Side-chain changes in a nanobody against a molybdopterin synthase sulfur carrier subunit

The site on this Bacteroidota molybdopterin synthase sulfur carrier subunit mixes exposed hydrophobic side chains with lysines, glutamates and open backbone. A nanobody must cover the nonpolar parts while leaving no buried polar group without a partner. All structures and binding outcomes here are computed predictions, not experimental measurements.

Target: MKIKLVTFGIAKEIIGAPECNLEVKVPCNIGDLKQILMTQYQEFKKLQSIKFAINENYQEDHFLLHEGDEVVIIPPVSGG

Starting nanobody: QVQLQESGGGLVQAGGSLRLSCKASGIVSSIWSTTWYRQAPGKERELVALIDSRGRRFTVDSVKGRFTISRDNVQNTVYLEMNNLKPEDTAVYYCNAEGRYTSDEYWGQGTQVTVSS

Co-folded model of the target and the binder:
């Protein structure tokens, strides 16, 4: 399935784009997405407290992703 | 470059409303996102709400349902509509803009919001 990552601050710097498409296996939850990102981007492992939001709400690790979901990566504090 | 100017702060009774404005000038087409932060005396600055250039928005749980972020593309202004204000909302509110394909970041000077009981 295809999802979109939406990034700000330090997450944008690490991923290198304000938004990007990602293809993931079905099923995939937020916890699985965290692992994919940590595998693809080594600096992502250093981020503690990052949060993920879908449809303007924070989502927990067990939340299942669906085709076309826009996953907003919320940085923990203002980046610089 | 981009310059930001906040306005709309002030003193309000608990339960009241305020609308903050963050007007952007300069190379405004380079802005990817605008974020409202707040900082109370003796506390760390915290994220309140954000809106990106495609209109996606997010508001933290502590103010969800009371605060709404929005953007006027004609006026190049981002708003924070604050309703049912509480004394714990008392802080200096800052707007921040970050660039689309750069690490450039711009800050306003801040606007004071004081909520009395």
């Amino acid at each position: 399935m295809k999802i979109k990552l939406v990034t700000f601050g330090i997450a944008k710097e690490i991923i290198g784009a304000p938004e990007c498409n990602l293809e993931v296996k079905v099923p995939c939850n937020i916890g699985d997405l965290k692992q994919i990102l940590m595998t693809q981007y080594q600096e992502f492992k250093k981020l503690q407290s990052i949060k993920f939001a879908i449809n303007e709400n924070y989502q927990e690790d067990h939340f299942l992703l669906h085709e076309g979901d826009e996953v907003v990566i919320i940085p923990p504090v203002s980046g610089g | 470059q981009v310059q930001l100017q906040e306005s709309g702060g002030g003193l309000v009774q608990a339960g009241g409303s305020l609308r903050l404005s963050c007007k952007a000038s300069g190379i405004v087409s380079s802005i990817w996102s605008t974020t409202w932060y707040r900082q109370a005396p003796g506390k760390e600055r915290e994220l309140v709400a954000l809106i990106d250039s495609r209109g996606r928005r997010f508001t933290v749980d502590s103010v969800k349902g009371r605060f709404t972020i929005s953007r006027d593309n004609v006026q190049n202004t981002v708003y924070l509509e604050m309703n049912n204000l509480k004394p714990e909302d008392t802080a200096v509110y800052y707007c921040n803009a970050e660039g689309r394909y750069t690490s450039d970041e711009y800050w306003g000077q801040g606007t004071q919001v004081t909520v009395s009981s």

Numbering runs sequentially along each chain. Changes always refer to the binder, and target residues are labelled as such. Each variant is built on and compared with the working design, the best so far.

In S33G/F58I, S33 of CDR1 initially lies against target F8, and F58 of CDR2 against target A53, Y58 and I74. Binding-wise, the variant is predicted to be improved, and it becomes the working design. G33 only grazes target F8, while I58 keeps the phenylalanine's partners and adds target E56 and V72. A branched aliphatic chain may fit this patch better than a flat ring, although either change could be responsible.

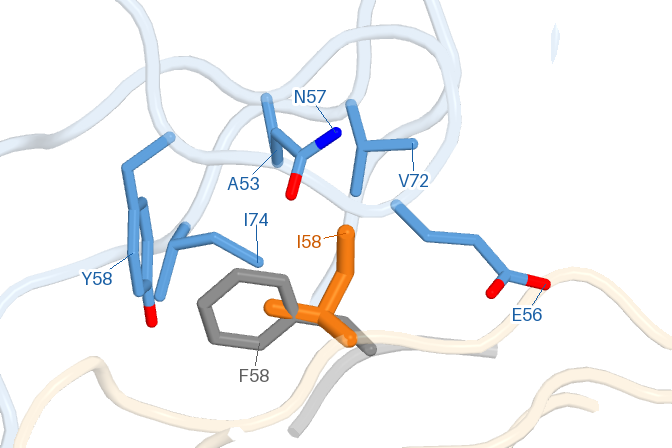
F58I near target A53, Y58, V72 and I74, with the old side chain gray, the new one orange and target residues blue. Here and below, any dashes link polar atoms that lie close in one sampled model; the text counts only contacts that most of the models share.

R57F replaces a CDR2 arginine that forms a salt bridge with target E56. On this prediction, it would make binding weaker, and it is set aside. F57 still touches that glutamate but cannot pair with its charge, which probably explains the loss. Binder I58 also slips off target I74.

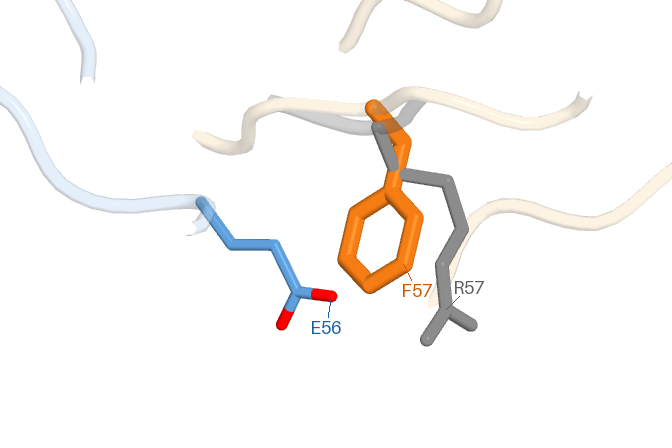
R57F beside target E56.

L50R/T59L alters CDR2, where L50 rests on target F8 and T59 skims target Y58. The binder bearing both outperforms the working design in the model and replaces it. R50 stays on target F8, possibly through a cation–π interaction, while L59 makes only faint contact. Framework L47 and R45 reach target F8 and V77, respectively, although binder W32 loses contacts, including its hydrogen bond to the target T7 backbone. The contributions of the two changes are not separated.

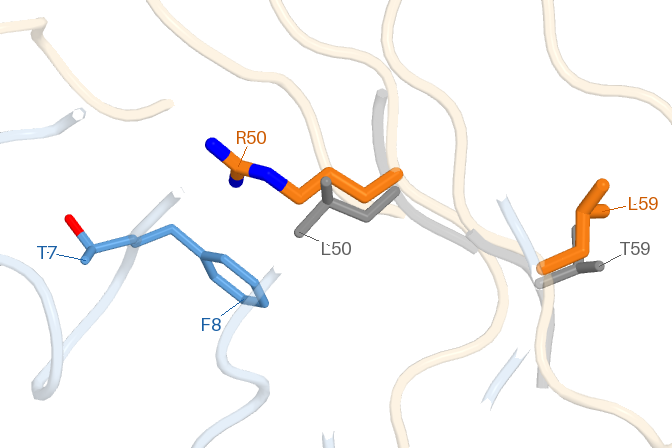
L50R/T59L with target T7 and F8.

R54F/I58V changes R54 of CDR2, salt-bridged to target E19, and I58, which contacts target Y58, V72 and I74. Predicted binding is severely impaired, and the pair is dropped. No reliable complex emerges, so there are no new contacts to read. Valine may underfill the hydrophobic patch, or phenylalanine may sit poorly beside the glutamate.

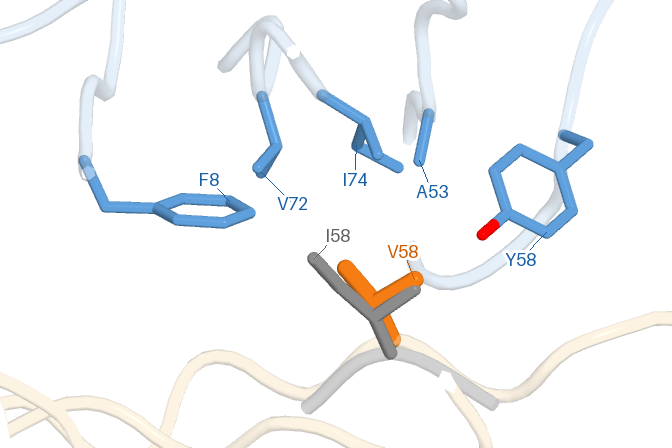
I58V among target F8, A53, Y58, V72 and I74.

I58L/E98M changes the same isoleucine along with E98 of CDR3, which touches target F8, hydrogen-bonds to the target G9 backbone and pairs with target K12. On this prediction, binding would be much weaker, and neither change is kept. The binder's position becomes uncertain. Methionine cannot reproduce the carboxylate's polar bonds, a plausible cause, though leucine's different branching may also matter.

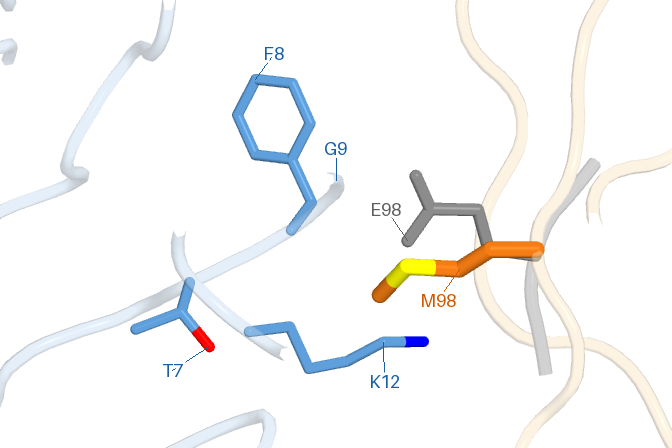
E98M laid onto the earlier design's pose, near target F8, G9 and K12.

G99L adds a side chain to a CDR3 glycine whose backbone hydrogen-bonds to target K12. This binder is computed to outperform the working design and takes its place. L99 keeps that bond, the binder R100 backbone gains one to the same lysine, and binder W32 regains its bond to target T7. Since the leucine side chain finds no target partner, it probably helps by steadying the loop.

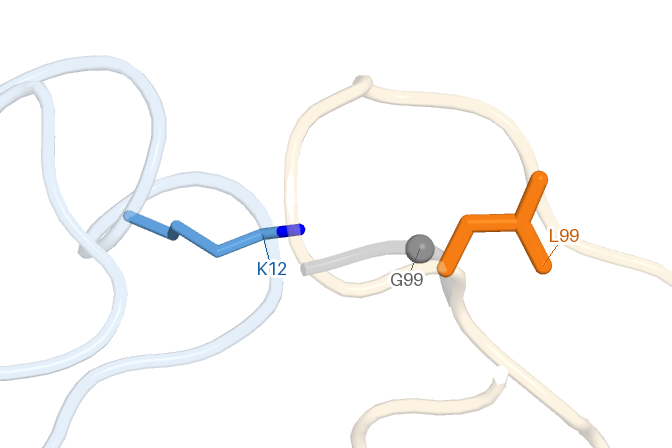
G99L beside target K12.

R50L/R100M removes the arginine on target F8 and the CDR3 arginine that touches target P18, pairs with target E19 and bonds through its backbone to target K12. Binding-wise, the variant is predicted to be impaired, and it is discarded. L50 retains target F8, but M100 keeps only target P18, and binder L47 and I58 leave target F8 and I74, respectively. These losses may outweigh the contacts binder W32 and D52 gain with target F8.

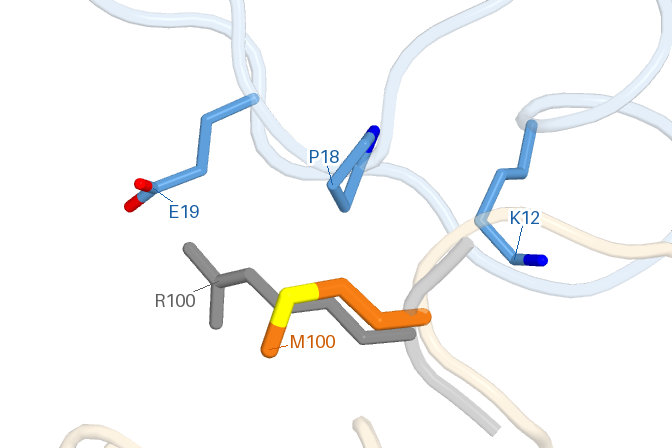
R100M near target K12, P18 and E19.

R50H/Y101R exchanges R50, on target F8, and Y101 of CDR3, on target P18. The prediction is for much weaker binding, so the working design stands. H50 still meets target F8, but R101 leaves the proline and only brushes target K12. Binder W32 and R100 lose their hydrogen bonds to target T7 and K12, respectively. Trading a ring for a positive charge near a lysine may unsettle CDR3, but the histidine could share the blame.

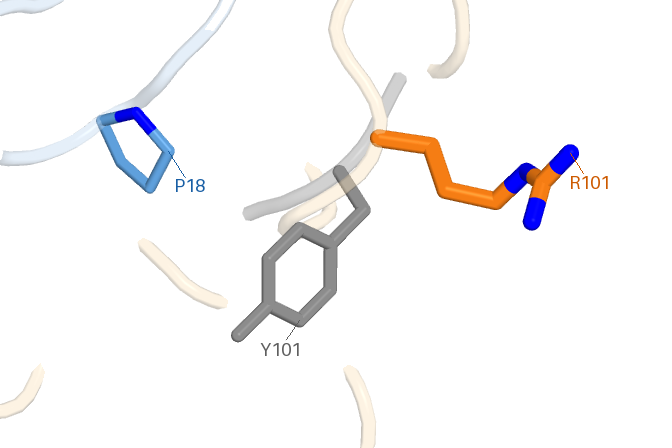
Y101R beside target P18.

E98Y alone replaces the glutamate that engages target F8, G9 and K12. The resulting binder falls far short of the working design in the model and is rejected. It cannot be placed on the target with confidence. This isolated change suggests that the position needs a compact carboxylate, which can both accept a backbone hydrogen bond and balance the lysine.

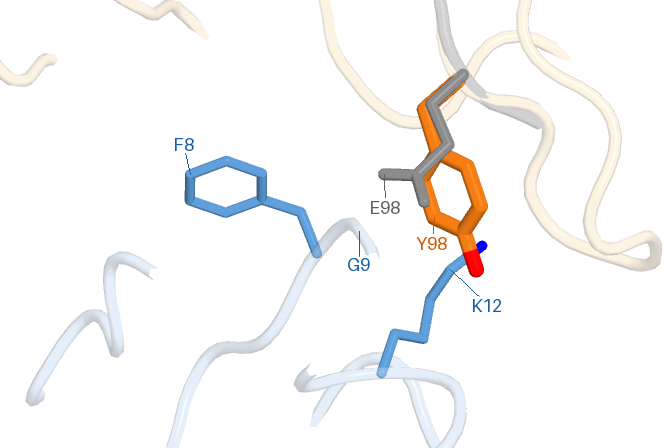
E98Y laid onto the earlier design's pose, near target F8, G9 and K12.

R56K/E98W changes that glutamate together with R56 of CDR2, which lies on target V6 and bridges target E19 and E70, close to the like charge of target K4. Computed binding is greatly impaired, and the variant is abandoned. No dependable pose results. Given E98Y, the tryptophan could suffice to explain this, leaving the effect of lysine unknown.

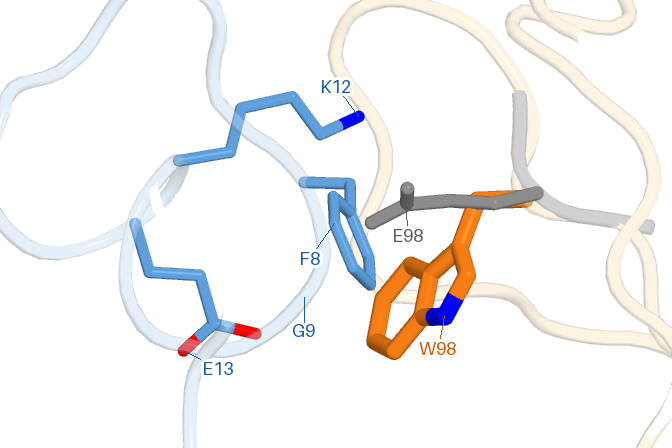
E98W laid onto the earlier design's pose, near target F8, G9, K12 and E13.

V28T/R54S changes V28 of CDR1, which has no lasting target contact, and R54, which pairs with target E19. On this prediction, the pair would make binding stronger, and it is carried forward. Neither new residue holds a steady contact, while binder W32 gains target V6. The R54 salt bridge thus appears dispensable, perhaps because binder R56 already serves that glutamate. The contacts do not clearly explain the gain.

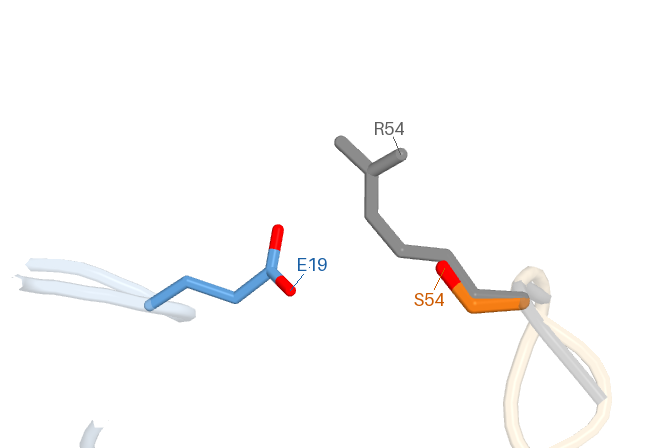
R54S near target E19.

R100N/Y101W changes the CDR3 neighbours that flank target P18, with R100 also bonding through its backbone to target K12. The binder bearing them is modelled to underperform the working design and is not retained. W101 touches target A17 as well as P18, but N100 barely reaches target K12 or P18. The larger ring seemingly fails to offset the loosened hold at position 100.

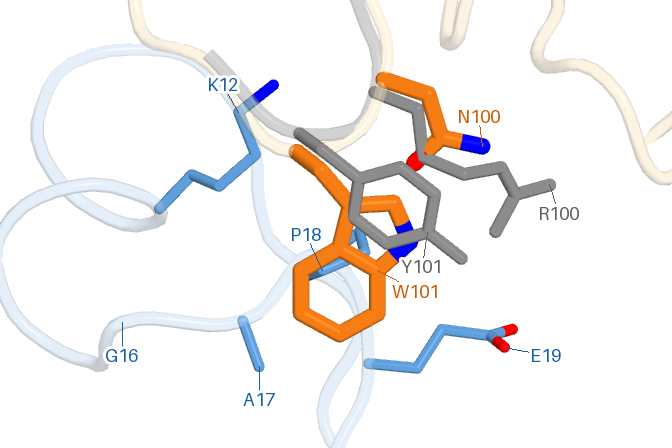
R100N/Y101W near target K12, A17, P18 and E19.

I58Y/L99I changes I58, set among target A53, Y58, V72 and I74, and L99, backbone-bonded to target K12. Binding-wise, the variant is predicted to be badly impaired, and it goes no further. No credible binding mode is found. Tyrosine may crowd the patch, or isoleucine may distort CDR3, and this pair cannot distinguish the two.

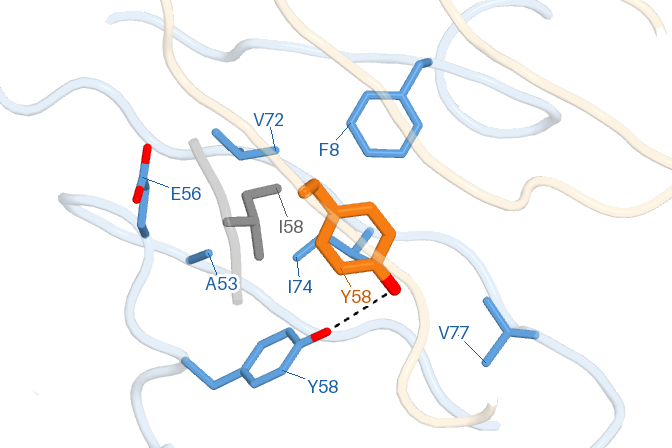
I58Y among target A53, Y58, V72 and I74.

R50L/I58F restores the starting residues in place of the arginine on target F8 and the isoleucine on the hydrophobic patch. On this prediction, binding would be far weaker, and the reversions are declined. L50 meets target F8, and F58 touches target A53, Y58 and I74 but misses V72. Binder L47 leaves target F8, and binder R100 loses its bond to target K12. This supports keeping R50 and I58 together without ranking them.

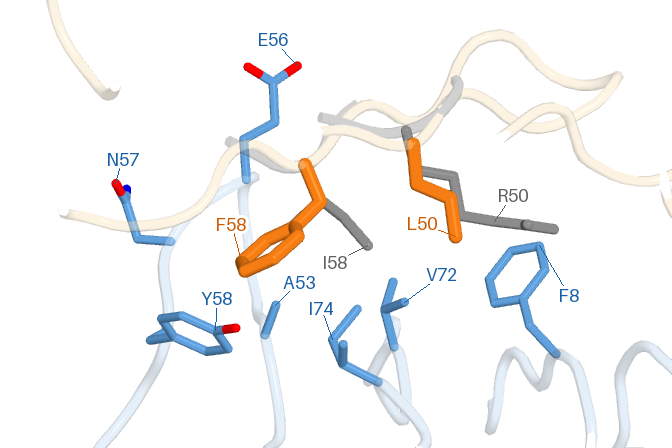
R50L/I58F with target F8, A53, Y58, V72 and I74.

R56Y/R100N replaces the arginine bridging target E19 and E70 and the one contacting target K12 and P18. This binder trails the working design by a wide margin in the model and is left behind. Its placement is unresolved. Because R100N retained a pose alongside Y101W, losing the R56 salt bridges is the likelier cause, though not an isolated one.

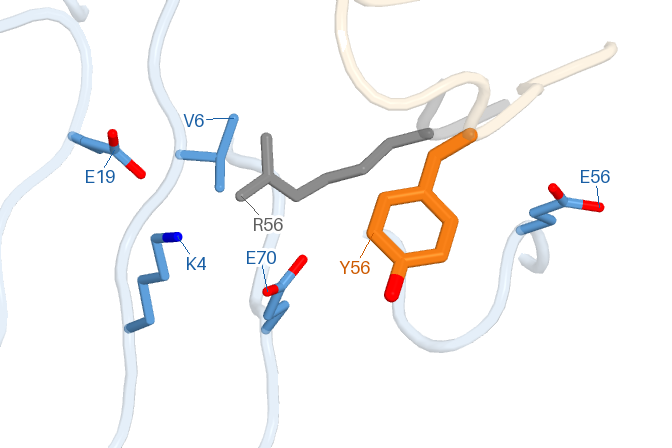
R56Y near target K4, V6, E19 and E70.

L99I alone substitutes an isomer for the leucine whose backbone bonds to target K12. Predicted binding is drastically impaired, and leucine stays. No trustworthy complex forms. Branching next to the backbone may disfavor a loop shape that glycine and leucine both allow. This change could also account for the I58Y/L99I result.

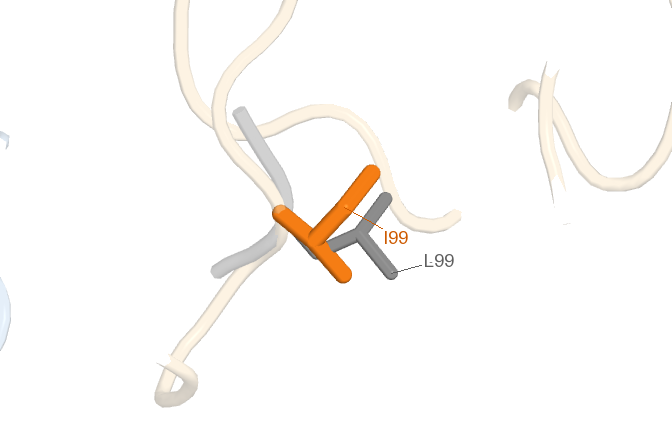
L99I laid onto the earlier design's pose, with no target residue close enough to draw.

The best design overall carries V28T/S33G/L50R/R54S/F58I/T59L/G99L. It has a confidently modelled interface and is predicted to bind far better than the starting nanobody.

Final nanobody: QVQLQESGGGLVQAGGSLRLSCKASGITSSIWGTTWYRQAPGKERELVARIDSSGRRILVDSVKGRFTISRDNVQNTVYLEMNNLKPEDTAVYYCNAELRYTSDEYWGQGTQVTVSS

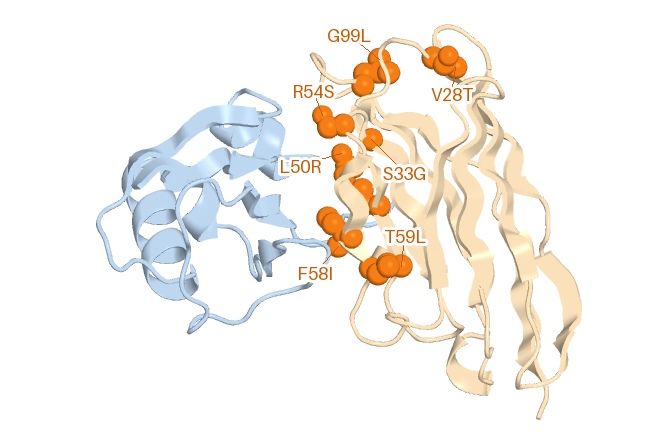
The final complex, with the target pale blue, the binder pale orange and side chains that differ from the start as orange spheres.

The predictions favor a binder that meets target K12 with a carboxylate at position 98 and with backbone hydrogen bonds from positions 99, 100 and 102, helped by leucine at 99. They favor arginine at 56 for target E19 and E70, and at 57 beside target E56. Nonpolar coverage comes from binder I58 on target A53, Y58, V72 and I74, binder L47 and R50 on target F8, and binder W32, R100 and Y101 around target P18. Position 54 needs no salt bridge. The clearest things to avoid are an aromatic residue at 98, isoleucine at 99 and phenylalanine at 57. Replacing R50, R56, I58, R100 or Y101 also looks unfavorable, though that evidence comes only from paired changes.